# An antibody Fv against ThiS: reading the interface

The target is the thiamine biosynthesis protein ThiS from Micrococcaceae: MQQIEFILNTEAATVPAGSTVRELLAAHLGKSIGTDGRASDGSRLGVAVAVDSAVVPRSGWNDFELKPGHRVELVTAAQGG

The starting binder is an antibody Fv: VH: QVQLQQSGAELVKPGASVKLSCKASGYDIELYFLYWVKQRPGQGLEWIGEILAAFDFTNFNEKFKSKATLTVDKSSSTAYMQLSSLTSEDSAVYYCTRGNSFEYWGQGTLVTVSA VL: DIQMTQSPASLSVSVGETVTITCRASENVHKMVAWYQQKQGKSPQLLVYAASYLEDGVPSRFSGSGSGTQYSLKINSLQSEDFGSYYCQHGIGKPWTFGGGTKLEIK

Here is the predicted structure of the unmutated complex.
Amino acid sequence: MQQIEFILNTEAATVPAGSTVRELLAAHLGKSIGTDGRASDGSRLGVAVAVDSAVVPRSGWNDFELKPGHRVELVTAAQGG
Amino acid sequence: QVQLQQSGAELVKPGASVKLSCKASGYDIELYFLYWVKQRPGQGLEWIGEILAAFDFTNFNEKFKSKATLTVDKSSSTAYMQLSSLTSEDSAVYYCTRGNSFEYWGQGTLVTVSA
Amino acid sequence: DIQMTQSPASLSVSVGETVTITCRASENVHKMVAWYQQKQGKSPQLLVYAASYLEDGVPSRFSGSGSGTQYSLKINSLQSEDFGSYYCQHGIGKPWTFGGGTKLEIK
């Protein structure tokens, strides 16, 4: 499996080529996340995702493929919006 | 096309506050990070902070955390930066920028703090 | 904070010469380096992103290179419109910081 290098928040990170935002979040949060962007345990994730400074909406997480050199920022909505 | 139009020059007294505006057009201001940068004559450029309005998220360079407040008015597509407790060190040109590598810059707003 | 040490601070050169400006980061910035040109009285303009990619519309006489902590901007066959100030900037950890700048002047 080929690995791609990208930036997650402030750190260099790697994922298998073809990985999506959904898969990255599932691994990072330690949660199962469905193709609709919902946690399998029913909880709210409380996180937003931006890639290269642009929001990736939850409905697009399963379709957004990570590429080499992407800057991925996970934004925690601690106060809920 | 993406444009960032900033408010005009400000002449203010020490201790006062000023609110600078940055009107965005050509994109949805809520869905992109917007950044602010300070440039003093001869001192180069400093990153002040960022706002992602869709998630009520702000983050600041520690130097500016008690100095600057960032907000967005979605209905007017306008970002604001308020600078408080002004001193001569705050005299600078302030830019708003957008893009992962600051592809888009406002024209800058000169703030002069003078007794 | 990551420091970006840019050199030289100023440079006096003639049209047609080749110029190299360097930036050293205080730690690995993983090629997340941009270069900007700023003309007197104007906003900075992006030239290079991700260390080596030219922004659309930037003349090919500009090029960026580097990895790790060492980065360069090169201007081949300098033109009269290239005089101004140049800044590097890292985009890995917040705060993002800029080099101190290089003022490029006509000899």

Numbering runs sequentially along each chain, not by an antibody scheme. All structures and effects on binding described here come from computer prediction, not from experiment.

The site on ThiS includes a loop carrying D52, S53, A54 and V55, a mostly nonpolar patch at A48, A50 and V75, the charged residues R71 and E73, and an edge formed by I7, T10 and A12. The heavy chain covers the loop and the patch, the light chain covers the edge, and both approach the charges.

## Around target R71 and A54

The first variant changes light-chain G to S at position 91, in CDR-L3, and predicted affinity is higher. Glycine hydrogen-bonds to target R71 through its backbone. Serine keeps that bond and adds one from its hydroxyl, which may explain the gain. The mutation is carried forward.

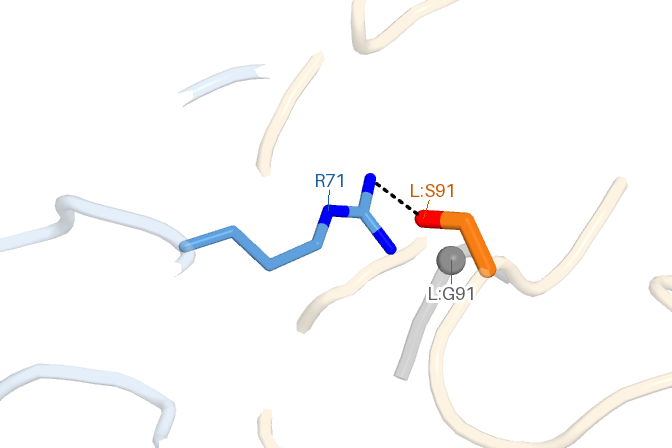
Light-chain G to S at position 91 beside target R71, with the old side chain in gray, the new one in orange and target residues in blue. These views use one predicted model apiece and draw its polar contacts as dashes; the description keeps to bonds found in a majority of the models.

With heavy-chain Y to D at position 32, in CDR-H1, predicted affinity is much lower. Both residues touch target A54, but a charged carboxylate is probably a poor partner for a methyl group. Heavy-chain Y35 gains a hydrogen bond to target S53, while heavy-chain N100 loses its backbone bond there.

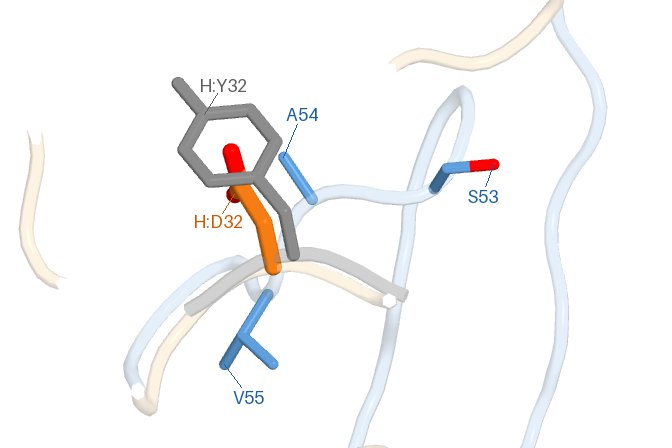
Heavy-chain Y to D at position 32, with target S53, A54 and V55.

## CDR-H2 and the nonpolar patch

Heavy-chain F to D at position 55 gives far lower predicted affinity. Phenylalanine lies against target A48 and V55, whereas the aspartate variant cannot be placed reliably on the target. Exchanging a ring for a charge likely removes important hydrophobic contact.

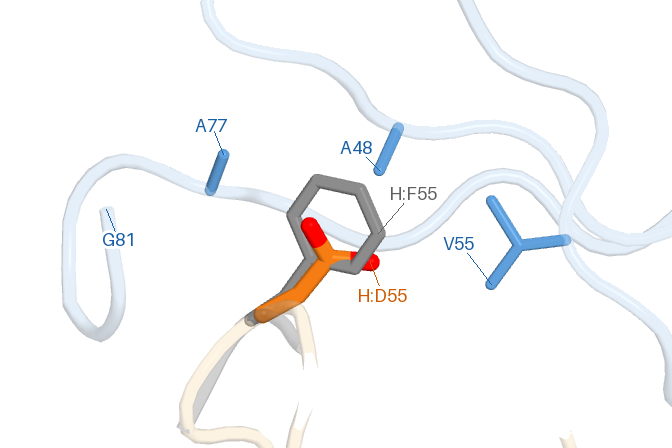
Heavy-chain F to D at position 55, overlaid on the earlier design's pose, with target A48, V55, A77 and G81.

Heavy-chain F to H at position 57 raises predicted affinity and joins the best design so far. The smaller, more polar ring rests on target V75 just as phenylalanine does, so the contacts do not explain the improvement.

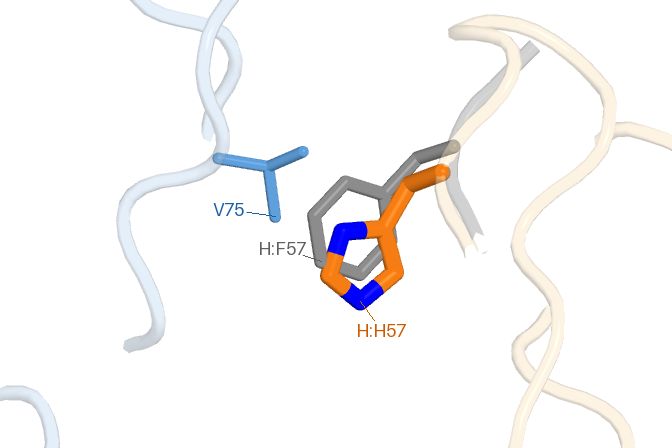
Heavy-chain F to H at position 57, next to target V75.

## CDR-L1 and CDR-H1

Predicted affinity is lower for light-chain M to I at position 32. Methionine reaches target I7 and R71, but isoleucine reaches only I7, and light-chain W96 also loses touch with R71. A shorter, branched side chain seems less able to span this gap.

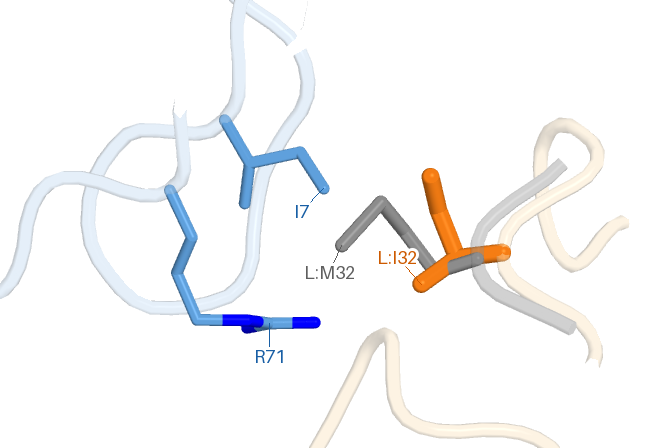
Light-chain M to I at position 32, with target I7 and R71.

Heavy-chain L to F at position 31 leaves predicted affinity essentially unchanged, and leucine stays. Either residue leans against target V55 and forms a backbone-to-backbone hydrogen bond with it, so the larger ring appears to add little.

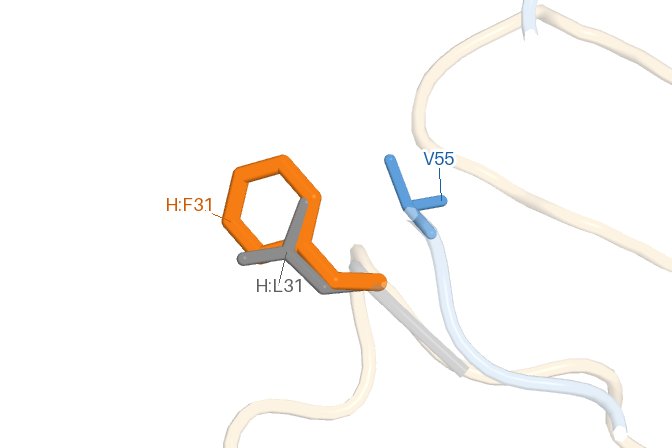
Heavy-chain L to F at position 31, beside target V55.

Combining heavy-chain F to Y at position 33 with light-chain I to V at position 92 lowers predicted affinity. Tyrosine keeps phenylalanine's contacts with target A50, S53 and E73 and adds a hydrogen bond to E73. Valine gives up target I7 and only grazes T10, although light-chain H30 now meets I7. This variant alone cannot separate the two effects.

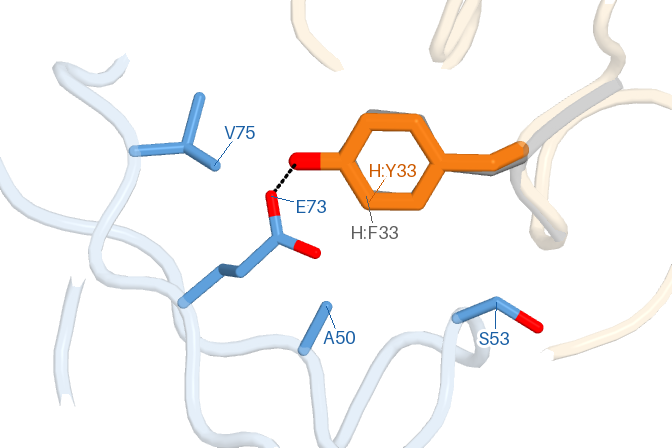
Heavy-chain F to Y at position 33, with target A50, S53, E73 and V75.

For heavy-chain F to L at position 33, predicted affinity is much lower. Leucine retains the contact and backbone hydrogen bond with target S53 but no longer reaches A50 or E73, and heavy-chain N100 loses its hydrogen bond to target D52. Being hydrophobic is apparently not enough without the ring's breadth.

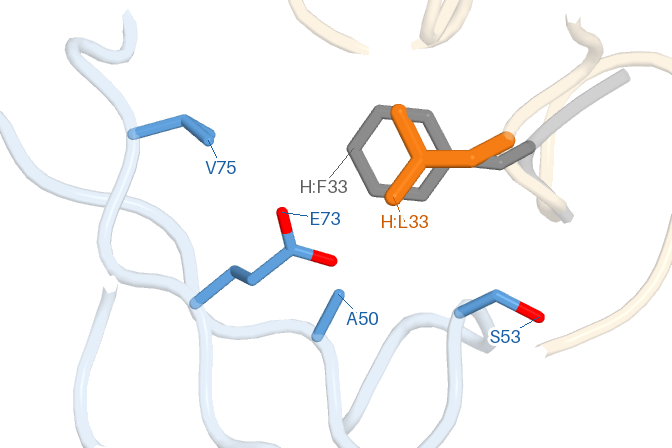
Heavy-chain F to L at position 33, with target A50, S53, E73 and V75.

## Both sides of the target's 52–55 loop

Heavy-chain F to W at position 55 sends predicted affinity sharply lower. In the best design so far, phenylalanine touches target A48, V55 and A77. Tryptophan keeps A48 and A77 but trades V55 for V47. Taken with the aspartate result, this suggests a need for a nonpolar side chain shaped to sit against V55.

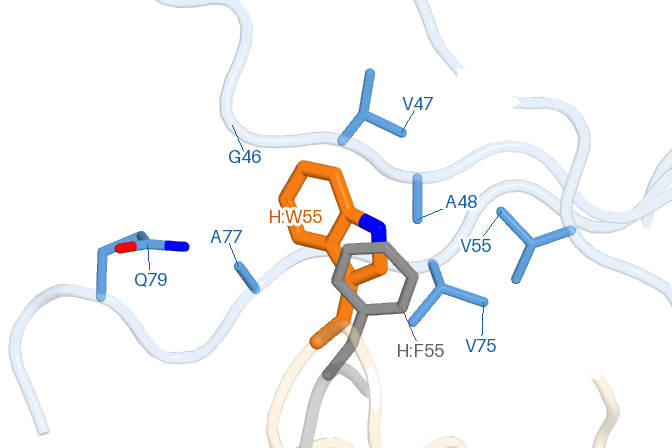
Heavy-chain F to W at position 55, with target residues including V47, A48, V55 and A77.

Predicted affinity is also far lower with heavy-chain N to W at position 100, in CDR-H3. Asparagine's amide can both donate and accept hydrogen bonds, and it links target D52 and R71. Tryptophan still touches D52 and keeps the backbone bond to target S53, but the amide's bonds disappear, as does the light-chain S91 hydroxyl bond to R71. The bulky ring probably disrupts this polar network.

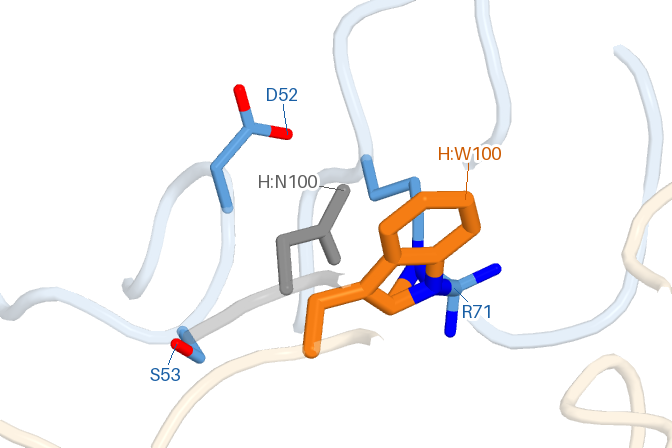
Heavy-chain N to W at position 100, with target D52, S53 and R71.

Heavy-chain L to F at position 52, in CDR-H2, yields much lower predicted affinity. The ring keeps leucine's contact with target V55 and extends to V75, but heavy-chain F55 loses its own contact with V55. The added bulk may crowd this neighbor aside.

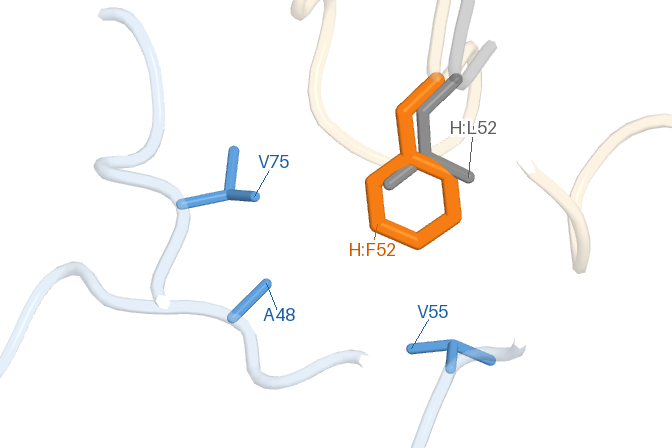
Heavy-chain L to F at position 52, with target A48, V55 and V75.

When heavy-chain G becomes S at position 99, in CDR-H3, predicted affinity is far lower. Both residues only brush target S53, and the differences lie elsewhere. Heavy-chain Y35 gains a hydrogen bond to S53, while light-chain S91 loses its backbone and side-chain bonds to target R71.

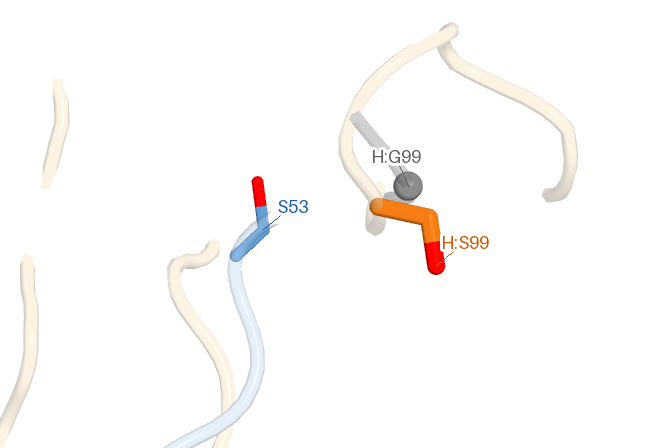
Heavy-chain G to S at position 99, near target S53.

Heavy-chain G to T at position 99 likewise gives much lower predicted affinity. Threonine makes only glancing contact with target D52 and S53. Heavy-chain Y35 engages S53 and light-chain M32 meets target G69, but heavy-chain N100 loses its hydrogen bonds to D52 and S53, and heavy-chain L31 slips off target V55. Both substitutions suggest that the loop needs glycine's small size or backbone freedom to keep nearby contacts aligned.

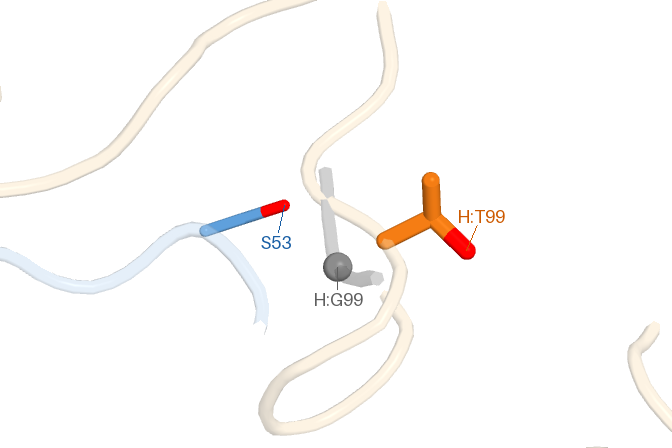
Heavy-chain G to T at position 99, near target S53.

## CDR-H1 and CDR-L3

On its own, heavy-chain F to Y at position 33 lowers predicted affinity, so it could account for the earlier pair's decline. The ring's contacts persist, the hydroxyl again bonds to target E73, and heavy-chain Y35 gains contact with target S53. No lost contact explains the result, though burying a hydroxyl may cost more than its new bond repays.

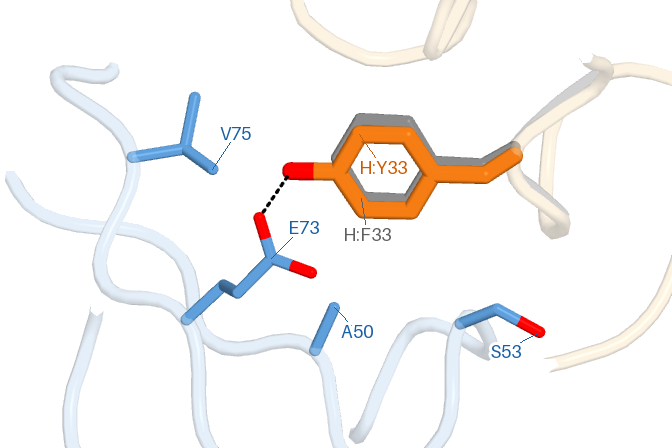
Heavy-chain F to Y at position 33 as a single mutation, with target A50, S53, E73 and V75.

Pairing heavy-chain Y to F at position 32 with light-chain I to T at position 92 makes predicted affinity much lower. Phenylalanine preserves the contact with target A54, but the smaller, polar threonine has no stable hold where isoleucine met target I7 and T10. Heavy-chain N100 also loses its hydrogen bonds to target D52 and R71. Either mutation, or both, could be responsible.

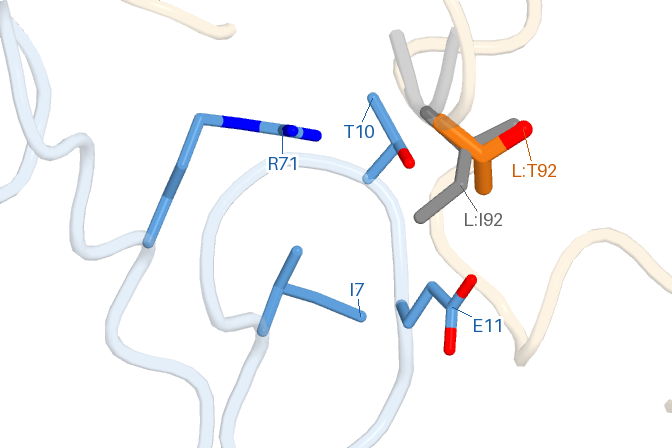
Light-chain I to T at position 92, with target I7, T10, E11 and R71.

Heavy-chain F to S at position 33 brings far lower predicted affinity, and no dependable binding orientation emerges. Serine is presumably too small to replace the ring across target A50, S53 and E73.

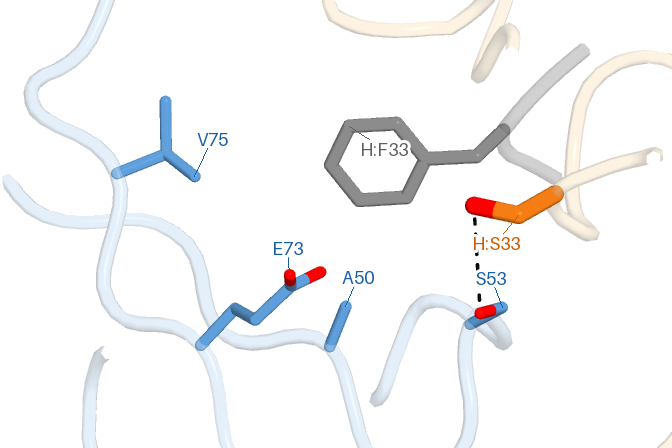
Heavy-chain F to S at position 33, with target A50, S53, E73 and V75.

With light-chain I to L at position 92 and light-chain W to E at position 96, predicted affinity is higher, and both mutations are kept. Leucine maintains contact with target I7 and T10. Glutamate forms a salt bridge with target R71, which tryptophan simply lay against. Heavy-chain F55 now also reaches target G81, and light-chain H30 reaches I7. On the other hand, light-chain S91 loses its hydroxyl bond to R71, and light-chain K94 sits near that like charge. The salt bridge is a plausible source of the gain, but neither mutation is tested alone.

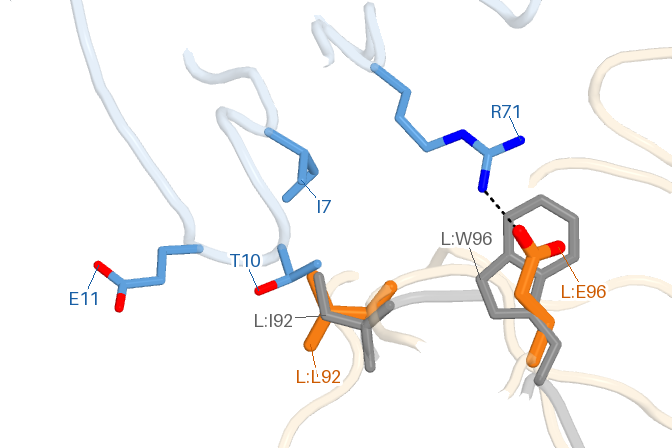
Light-chain I to L at position 92 and W to E at position 96, with target I7, T10, E11 and R71.

Heavy-chain G in place of F at position 33 gives much lower predicted affinity. As with serine, the model finds no convincing placement, consistent with losing the ring that covers target A50, S53 and E73.

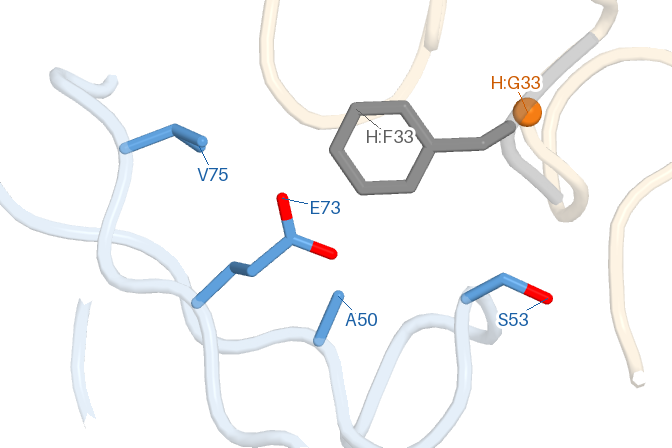
Heavy-chain F to G at position 33, overlaid on the earlier design's pose, with target A50, S53, E73 and V75.

## What this target wants from a binder

The best design overall carries heavy-chain H57 and light-chain S91, L92 and E96: VH: QVQLQQSGAELVKPGASVKLSCKASGYDIELYFLYWVKQRPGQGLEWIGEILAAFDHTNFNEKFKSKATLTVDKSSSTAYMQLSSLTSEDSAVYYCTRGNSFEYWGQGTLVTVSA VL: DIQMTQSPASLSVSVGETVTITCRASENVHKMVAWYQQKQGKSPQLLVYAASYLEDGVPSRFSGSGSGTQYSLKINSLQSEDFGSYYCQHSLGKPETFGGGTKLEIK

Its predicted affinity is far higher than that of the starting design, and its interface is modelled with confidence.

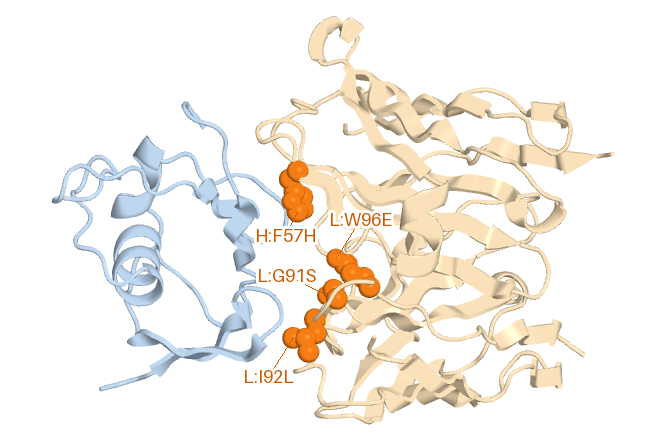
The whole final complex, with the target in pale blue, the binder in pale orange and side chains that differ from the start as orange spheres.

The predictions favor a closely fitted hydrophobic core on the heavy chain: F33 across target A50, S53 and E73, with L52 and F55 against target V55. Heavy-chain Y32 suits target A54, histidine is preferred to phenylalanine at heavy-chain position 57, and heavy-chain position 31 accepts leucine or phenylalanine.

Around target D52, S53 and R71, they favor compact polar partners: heavy-chain N100, preceded by G99, and light-chain S91. Light-chain E96 complements the charge of R71, although its advantage is seen only together with L92. Toward target I7, they favor nonpolar side chains with enough reach, such as light-chain M32 and L92.

On the heavy chain, the predictions argue against aspartate at position 32 or 55, larger rings at 52, 55 or 100, serine or threonine at 99, and a smaller side chain or added hydroxyl at 33. A new contact is not enough by itself, especially when it comes at the expense of a neighbor's.